# A minibinder for a peptide maturation system acyl carrier-related protein

The target was a peptide maturation system acyl carrier-related protein from Eubacteriales, or possibly one domain of it, with the sequence MGNMDIEQRVISVFWNKFQFHAERLSETQKADSLLNPEIGFKAVDLFVLYMELEKELHIKFDEKDVIDSRFDVYDNIINSVKRHLM

The starting design was a 93-residue minibinder: MKTGEELLKELAKKNPTPKEVLIAFAAEMGKPIDKVFGKPEVDEDEVEMLFKIVDDFADLFSKKFPEQAKLMRVAANLVKAEIRYEIRRKAAQ

Predicted starting complex, target first:
Amino acid sequence: MGNMDIEQRVISVFWNKFQFHAERLSETQKADSLLNPEIGFKAVDLFVLYMELEKELHIKFDEKDVIDSRFDVYDNIINSVKRHLM
Amino acid sequence: MKTGEELLKELAKKNPTPKEVLIAFAAEMGKPIDKVFGKPEVDEDEVEMLFKIVDDFADLFSKKFPEQAKLMRVAANLVKAEIRYEIRRKAAQ
């Protein structure tokens, strides 16, 4: 599965579950925390996202994907998904 | 016993604070952690203590319920990240 397909599938989860346009994040916002009040995600939203990504993409994250990779950062989420699909 | 997923989905309907989430997890496991804090606000040292408490609880589950232990650690780390973000944001004001 190609990189563009993977990121597009993640963007679709953000839209389907949160009505959030992840494709509109700037490069700075992709490296920042989604917990920034200007973006507005909360810990419970990130946990829902974690579970929805596992379900929709048929992957199983490791707890290290959260502990070691900061699952509140968009770029880290994309990289974690790629590690489990590629 | 509820799964961590079920517990967090129920809590999300109530717009809980991060502390309330961890108290609910501890209560579901029979280990109320509210006695550890005793106050409404937490600092970074208390965040690390809270993480250690939840990690110890997840270890108790890990042999019999490894998927639930994983979800508890994930949830705890996401709550930890939110608390640390809020502390640092308020300190910068």

The site combined a largely nonpolar helical surface on the target, including L46, F47, Y50 and V66, with a loop bearing S33, L35, N36 and P37. The binder's helix 4 lay across both, presenting L71, V74, A75 and L78 to the helical surface and Y85 and R89 to the loop. Between them, binder E82 hydrogen-bonded to the backbone of target A43. Binder E67, K70 and R73 formed salt bridges with target K60, E54 and E63, respectively.

All structures, and all gains or losses in binding, were computed rather than measured. Each step made one or more replacements in the parent sequence, the best design up to that point, and was compared with it.

## Step 1: N77->K

After N77->K, the binder was predicted to hold the target more loosely than the parent sequence did. N77, on helix 4, had only grazed target V66 and I67, and the variant could not be placed with confidence. A long, charged lysine may have been a poor neighbor for these nonpolar side chains.

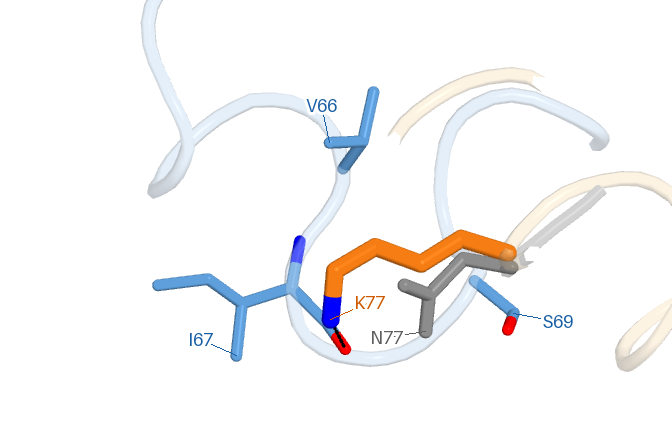
N77->K near target V66, I67 and S69, with the old side chain in gray, the new one in orange and target residues in blue. Dashes in these pictures mark polar contacts in a single prediction; a bond that most other predictions lack is treated as absent in the text.

## Step 2: L78->W

The L78->W replacement was classified as strongly affinity-reducing in the prediction. L78 had rested against target L46, F47 and V66, in the middle of the nonpolar surface, and no reliable complex emerged with tryptophan. Since both side chains are hydrophobic, the broad, rigid indole probably failed on shape.

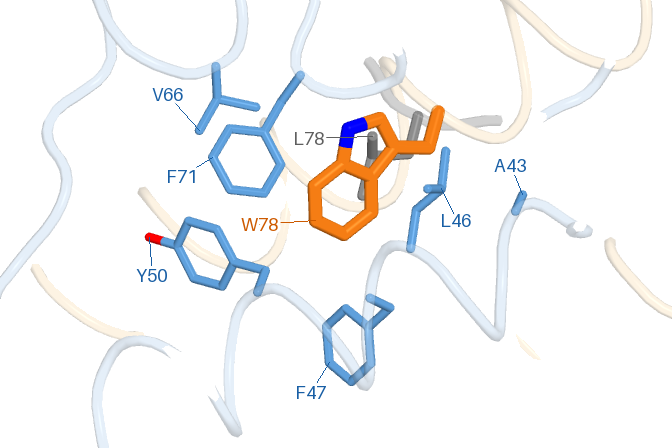
L78->W among target A43, L46, F47, Y50, V66 and F71.

## Step 3: L71->V

When L71->V was made, computed binding went down. L71 had leaned on target F47 from helix 4, whereas the variant's placement was uncertain. Valine is shorter and branches close to the backbone, so it may have fallen short of the ring or suited the helix less well.

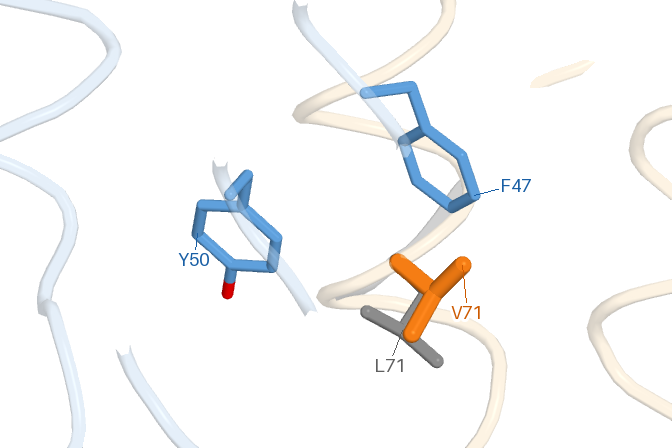
L71->V beside target F47 and Y50.

## Step 4: E5->P and L78->Q

Under E5->P and L78->Q, predicted binding was far worse, and no dependable pose was found. E5, on helix 1, had made no lasting target contact, while L78 had touched target L46, F47 and V66. Burying a polar amide there would be costly, but proline could also have disturbed helix 1, and the effects were not separated.

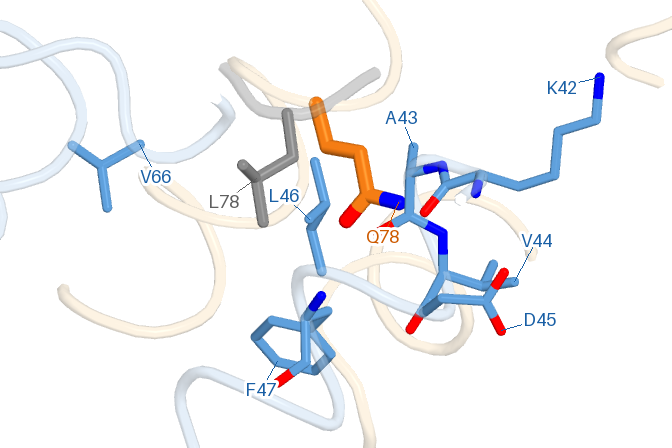
L78->Q near target A43, L46, F47 and V66, with the variant laid onto the earlier design's pose.

## Step 5: Y85->S

The modelled interface after Y85->S was plausibly less stable. The tyrosine had spread across target S33, L35, N36 and P37, and the serine variant had no well-defined pose. Serine retained a hydroxyl but probably offered too little surface to cover this loop.

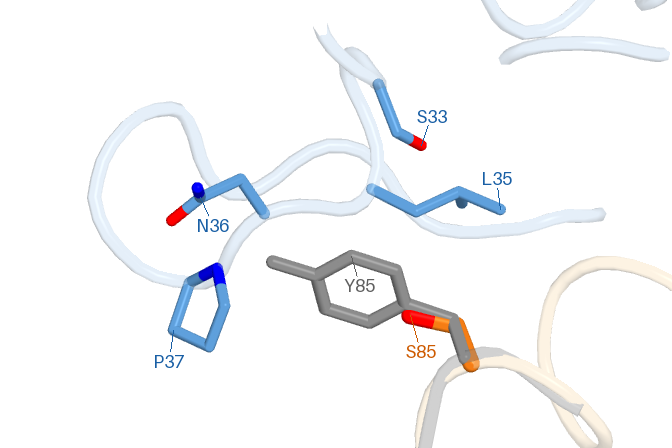
Y85->S beside target S33, L35, N36 and P37.

## Step 6: I23->T

According to the prediction, the I23->T variant bound the target better than the parent sequence. Position 23, on helix 2, made no persistent target contact with either side chain, so the contacts did not explain the gain. This variant became the parent sequence.

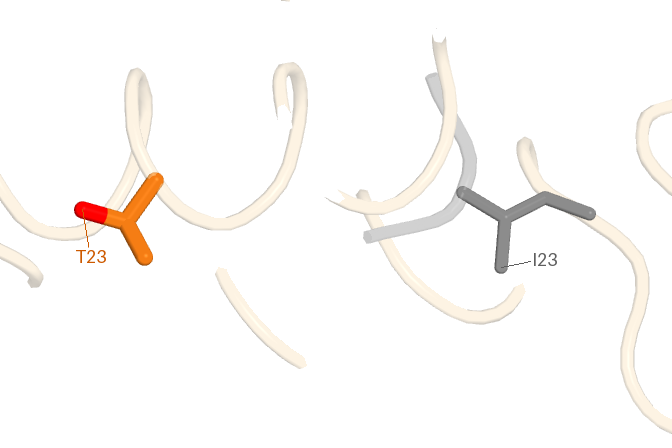
I23->T, with the old binder laid onto the new pose and no target residue close enough to draw.

## Step 7: E44->Q and I53->T

After E44->Q and I53->T, the binder was predicted to hold the target far more tightly. Both positions lay on helix 3, without stable target contacts before or after. Elsewhere, helix 2 joined the interface: binder L22 and T23 met target F47, and binder A26 met target V44. Binder E67 no longer lay near the like-charged target E54, although binder K70 lost its salt bridge to E54 and binder L78 left target V66.

The replacements probably acted indirectly, by adjusting how the binder's helices sat against the nonpolar surface. Neither could be credited alone, and both were carried into the new parent sequence.

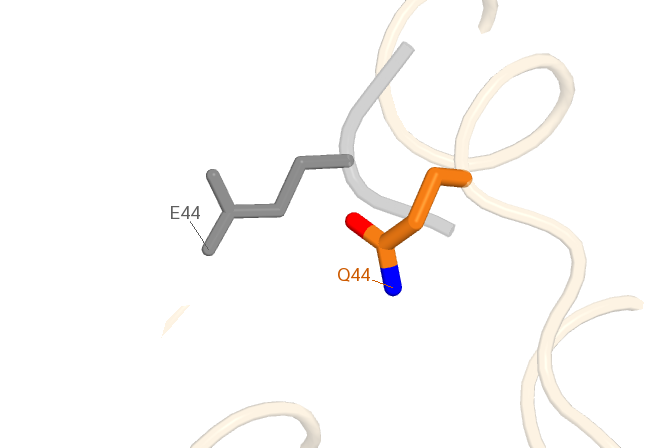
E44->Q, with the old binder laid onto the new pose and no target residue within drawing range.

## Step 8: L22->Q and R89->M

The combination of L22->Q and R89->M was predicted to be strongly affinity-reducing. Binder L22 had touched target F47, and R89, on helix 4, had touched target P37; neither new residue kept its contact. Binder T23 also left F47, and binder A26 and A27 left target V44, although the binder's K70 regained its salt bridge with target E54. The withdrawal of helix 2 suggested that polar glutamine was a poor partner for F47, but that replacement was not tested alone.

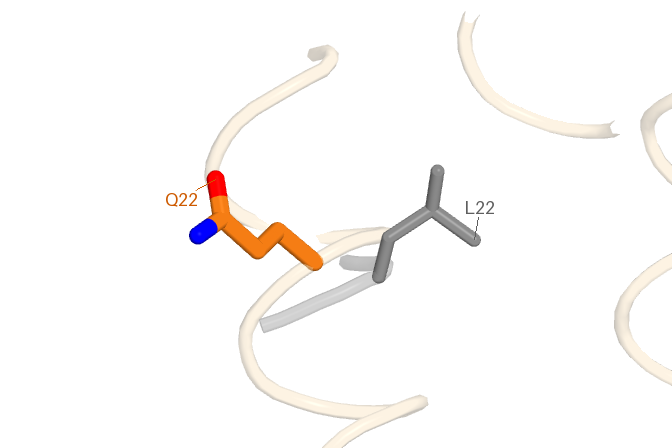
L22->Q, with the old binder laid onto the new pose and no target residue near enough to show.

## Step 9: Y85->S

When Y85->S was made in the current parent sequence, computed binding fell sharply. Y85 had still covered target S33, L35, N36 and P37, and serine again left the pose unresolved. The added helix 2 contacts apparently could not substitute for a large side chain on this loop.

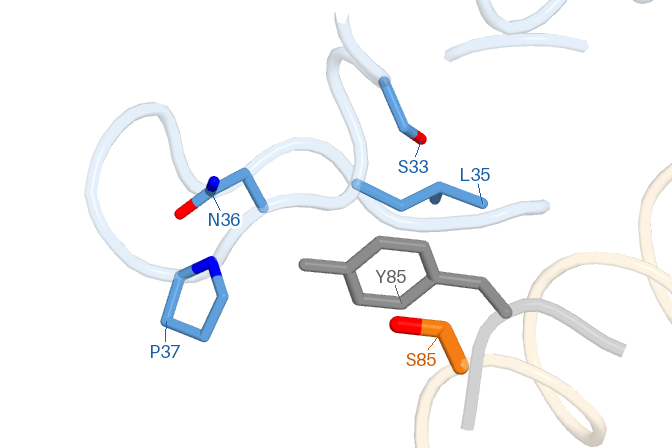
Y85->S against the target loop residues S33, L35, N36 and P37.

## Step 10: R89->F

Under R89->F, predicted binding was essentially unaffected. Arginine had touched target P37, while phenylalanine found no regular partner. This peripheral contact therefore seemed dispensable, which pointed further toward L22->Q as the cause of the loss in step 8. The parent sequence was retained.

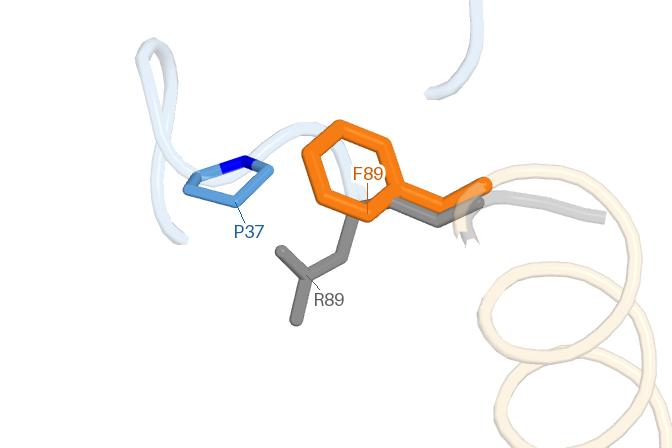
R89->F near target P37.

## Step 11: E82->Q

The modelled interface after E82->Q was plausibly as stable as before. Like glutamate, glutamine lay against target L35 and A43 and hydrogen-bonded to the A43 backbone. The two side chains have similar reach and can both accept a hydrogen bond, suggesting that geometry mattered more than charge. The parent sequence kept E82.

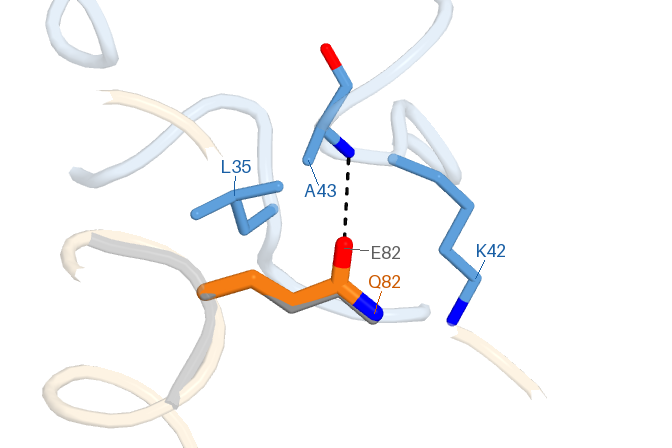
E82->Q beside target L35, K42 and A43.

## Step 12: A75->V and R89->G

According to the prediction, the variant with A75->V and R89->G bound worse than the parent sequence. Valine preserved alanine's contact with target F47, but glycine lost the one with target P37. Binder K19 gained a contact with target M51 while binder A81 left target S69, hinting at a shifted fit. Extra bulk at position 75 may have caused the shift, though glycine could also have loosened the end of helix 4.

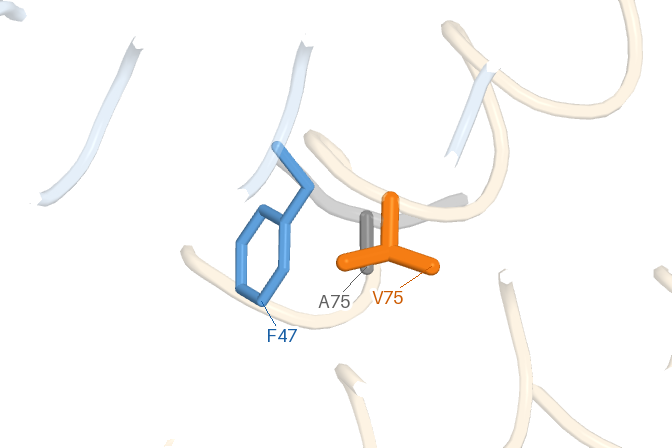
A75->V beside target F47.

## Step 13: V74->A and A75->K

After V74->A and A75->K, the binder was expected to hold the target far more loosely. V74 had nestled against target F47, Y50 and V66, and A75 against F47; the variant yielded no trustworthy pose. Alanine may have left a gap, and lysine may have forced bulk and charge against the ring. Either could have accounted for the loss.

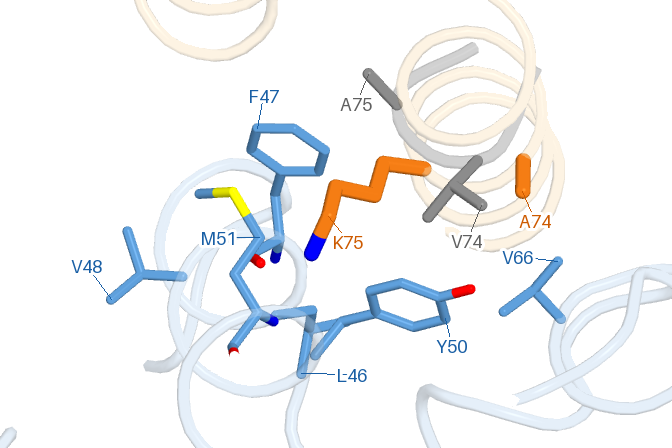
V74->A and A75->K near target F47, Y50, M51 and V66, with the variant laid onto the earlier design's pose.

## Step 14: Y85->M

The prediction classified Y85->M as strongly affinity-reducing. Methionine kept the contacts with target L35 and N36 but lost S33 and P37, and binder A81 parted from target S69. A flexible hydrophobic chain apparently could not replace the broad, flat face of a ring.

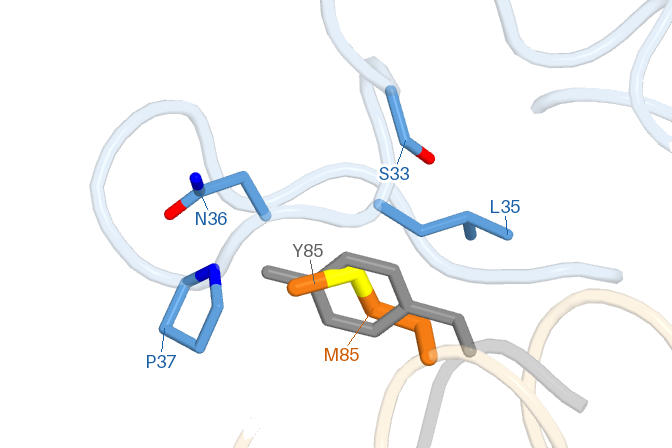
Y85->M beside target S33, L35, N36 and P37.

## Step 15: R84->Y

When R84->Y was made, computed binding dropped steeply. R84, on helix 4, had merely brushed target S69, and tyrosine made no lasting contact. Farther away, binder L22 and T23 lost target F47, and binder A26 lost target V44. Binder K70 gained contacts with target E54 and E63, and binder L78 returned to target V66.

The pose thus resembled that before step 7, with helix 2 disengaged. The local contacts did not explain why this replacement had such a distant effect.

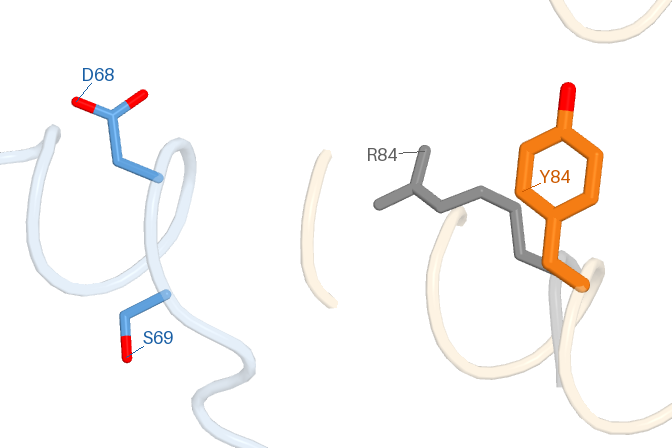
R84->Y near target D68 and S69.

## Step 16: K19->L and L78->H

Under K19->L and L78->H, predicted binding was far worse, with no reliable placement of the binder. K19, on helix 2, had scarcely reached target F47, whereas L78 had sat against target L46, F47 and F71. A polar imidazole in that hollow was the likelier cause, consistent with the other replacements of L78, although K19->L may have contributed.

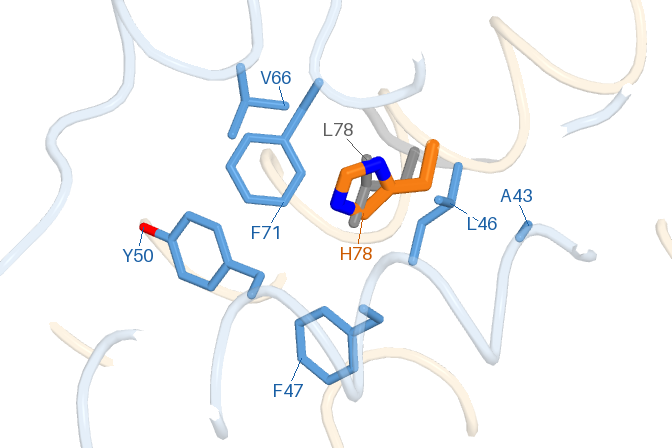
L78->H among target A43, L46, F47, Y50, V66 and F71.

## Step 17: Y85->F and R89->S

With Y85->F and R89->S, the modelled interface was plausibly as stable as before. Phenylalanine reproduced tyrosine's contacts with target S33, L35, N36 and P37, while serine gave up arginine's contact with P37. Alongside the serine and methionine variants at position 85, this suggested that the ring mattered and its hydroxyl was optional. The parent sequence stayed unchanged.

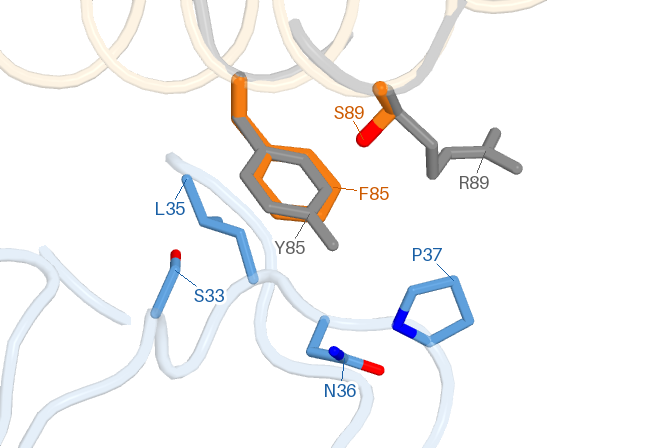
Y85->F and R89->S near target S33, L35, N36 and P37.

## Step 18: T23->N and E82->D

According to the prediction, the variant with T23->N and E82->D bound far worse than the parent sequence, and its pose was uncertain. T23 had touched target F47, and E82 had lain against target L35 and A43, bonding to the latter's backbone. Aspartate keeps the charge but may have been too short for that bond, while asparagine lacks threonine's methyl group for nonpolar contact. Their shares of the loss remained unknown.

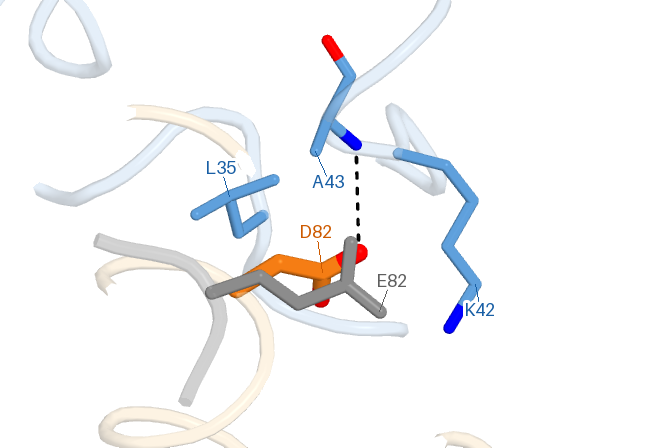
E82->D beside target L35, K42 and A43.

## Step 19: V74->M and A75->Y

After V74->M and A75->Y, the binder was predicted to hold the target far more loosely. Methionine kept valine's contacts with target Y50 and V66 but lost F47, reaching toward the acidic D62 and E63 instead. Tyrosine still touched F47, as alanine had. Binder T23, however, lost F47, and binder A27 lost target V44. Together, the larger side chains probably crowded the surface and displaced helix 2.

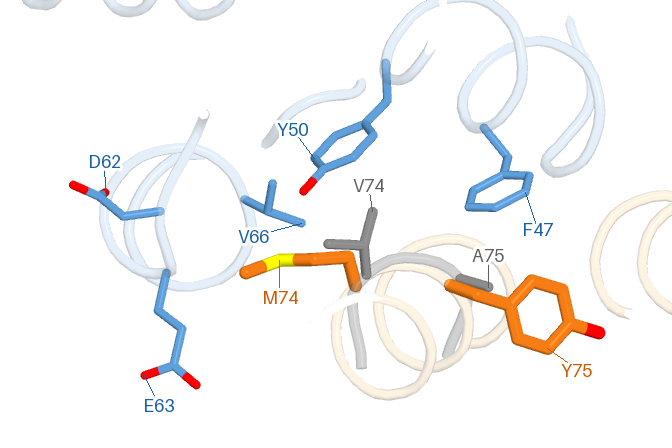
V74->M and A75->Y among target F47, Y50, D62, E63 and V66.

## The final design and what the target favored

The best design was that of step 7, carrying I23->T, E44->Q and I53->T. It was predicted to bind far better than the starting design, with a confidently modelled interface. Its sequence was MKTGEELLKELAKKNPTPKEVLTAFAAEMGKPIDKVFGKPEVDQDEVEMLFKTVDDFADLFSKKFPEQAKLMRVAANLVKAEIRYEIRRKAAQ

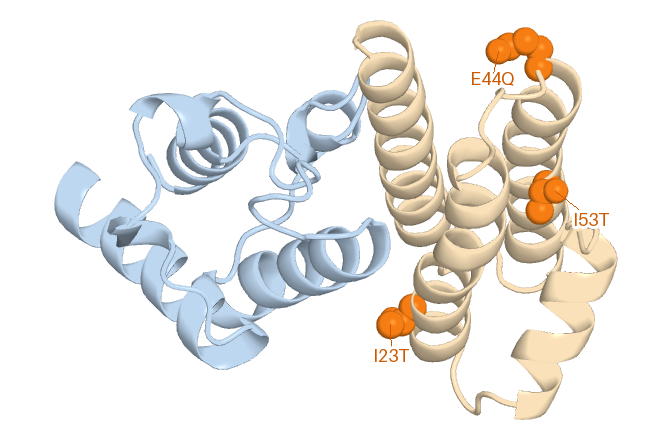
The whole final complex, with the target in pale blue, the binder in pale orange and side chains that differ from the start as orange spheres.

The predictions favored a close, largely nonpolar fit around target F47. On the binder's helix 4, this meant leucine at 71 and 78, compact valine at 74 and small alanine at 75. Helix 2 extended the surface, with L22 and T23 on target F47 and A26 and A27 on target V44. Since this arrangement appeared after replacements outside the interface, the supporting helices also deserved attention.

Toward the target's S33 to P37 loop, the predictions favored tyrosine or phenylalanine at binder position 85, and glutamate or glutamine at 82 to reach the backbone of target A43. Binder position 89 tolerated quite different side chains. At the other end, binder K70 hydrogen-bonded to the backbone of target F61 and binder R73 paired with target E63, though neither was varied.

The predictions argued against a bulky or polar residue at 78, a shorter one at 71, loss of the ring at 85, lysine at 77 and tyrosine at 84. Less certainly, because the replacements came in pairs, they also disfavored added bulk at 74 and 75, glutamine at 22 and a shortened side chain at 82.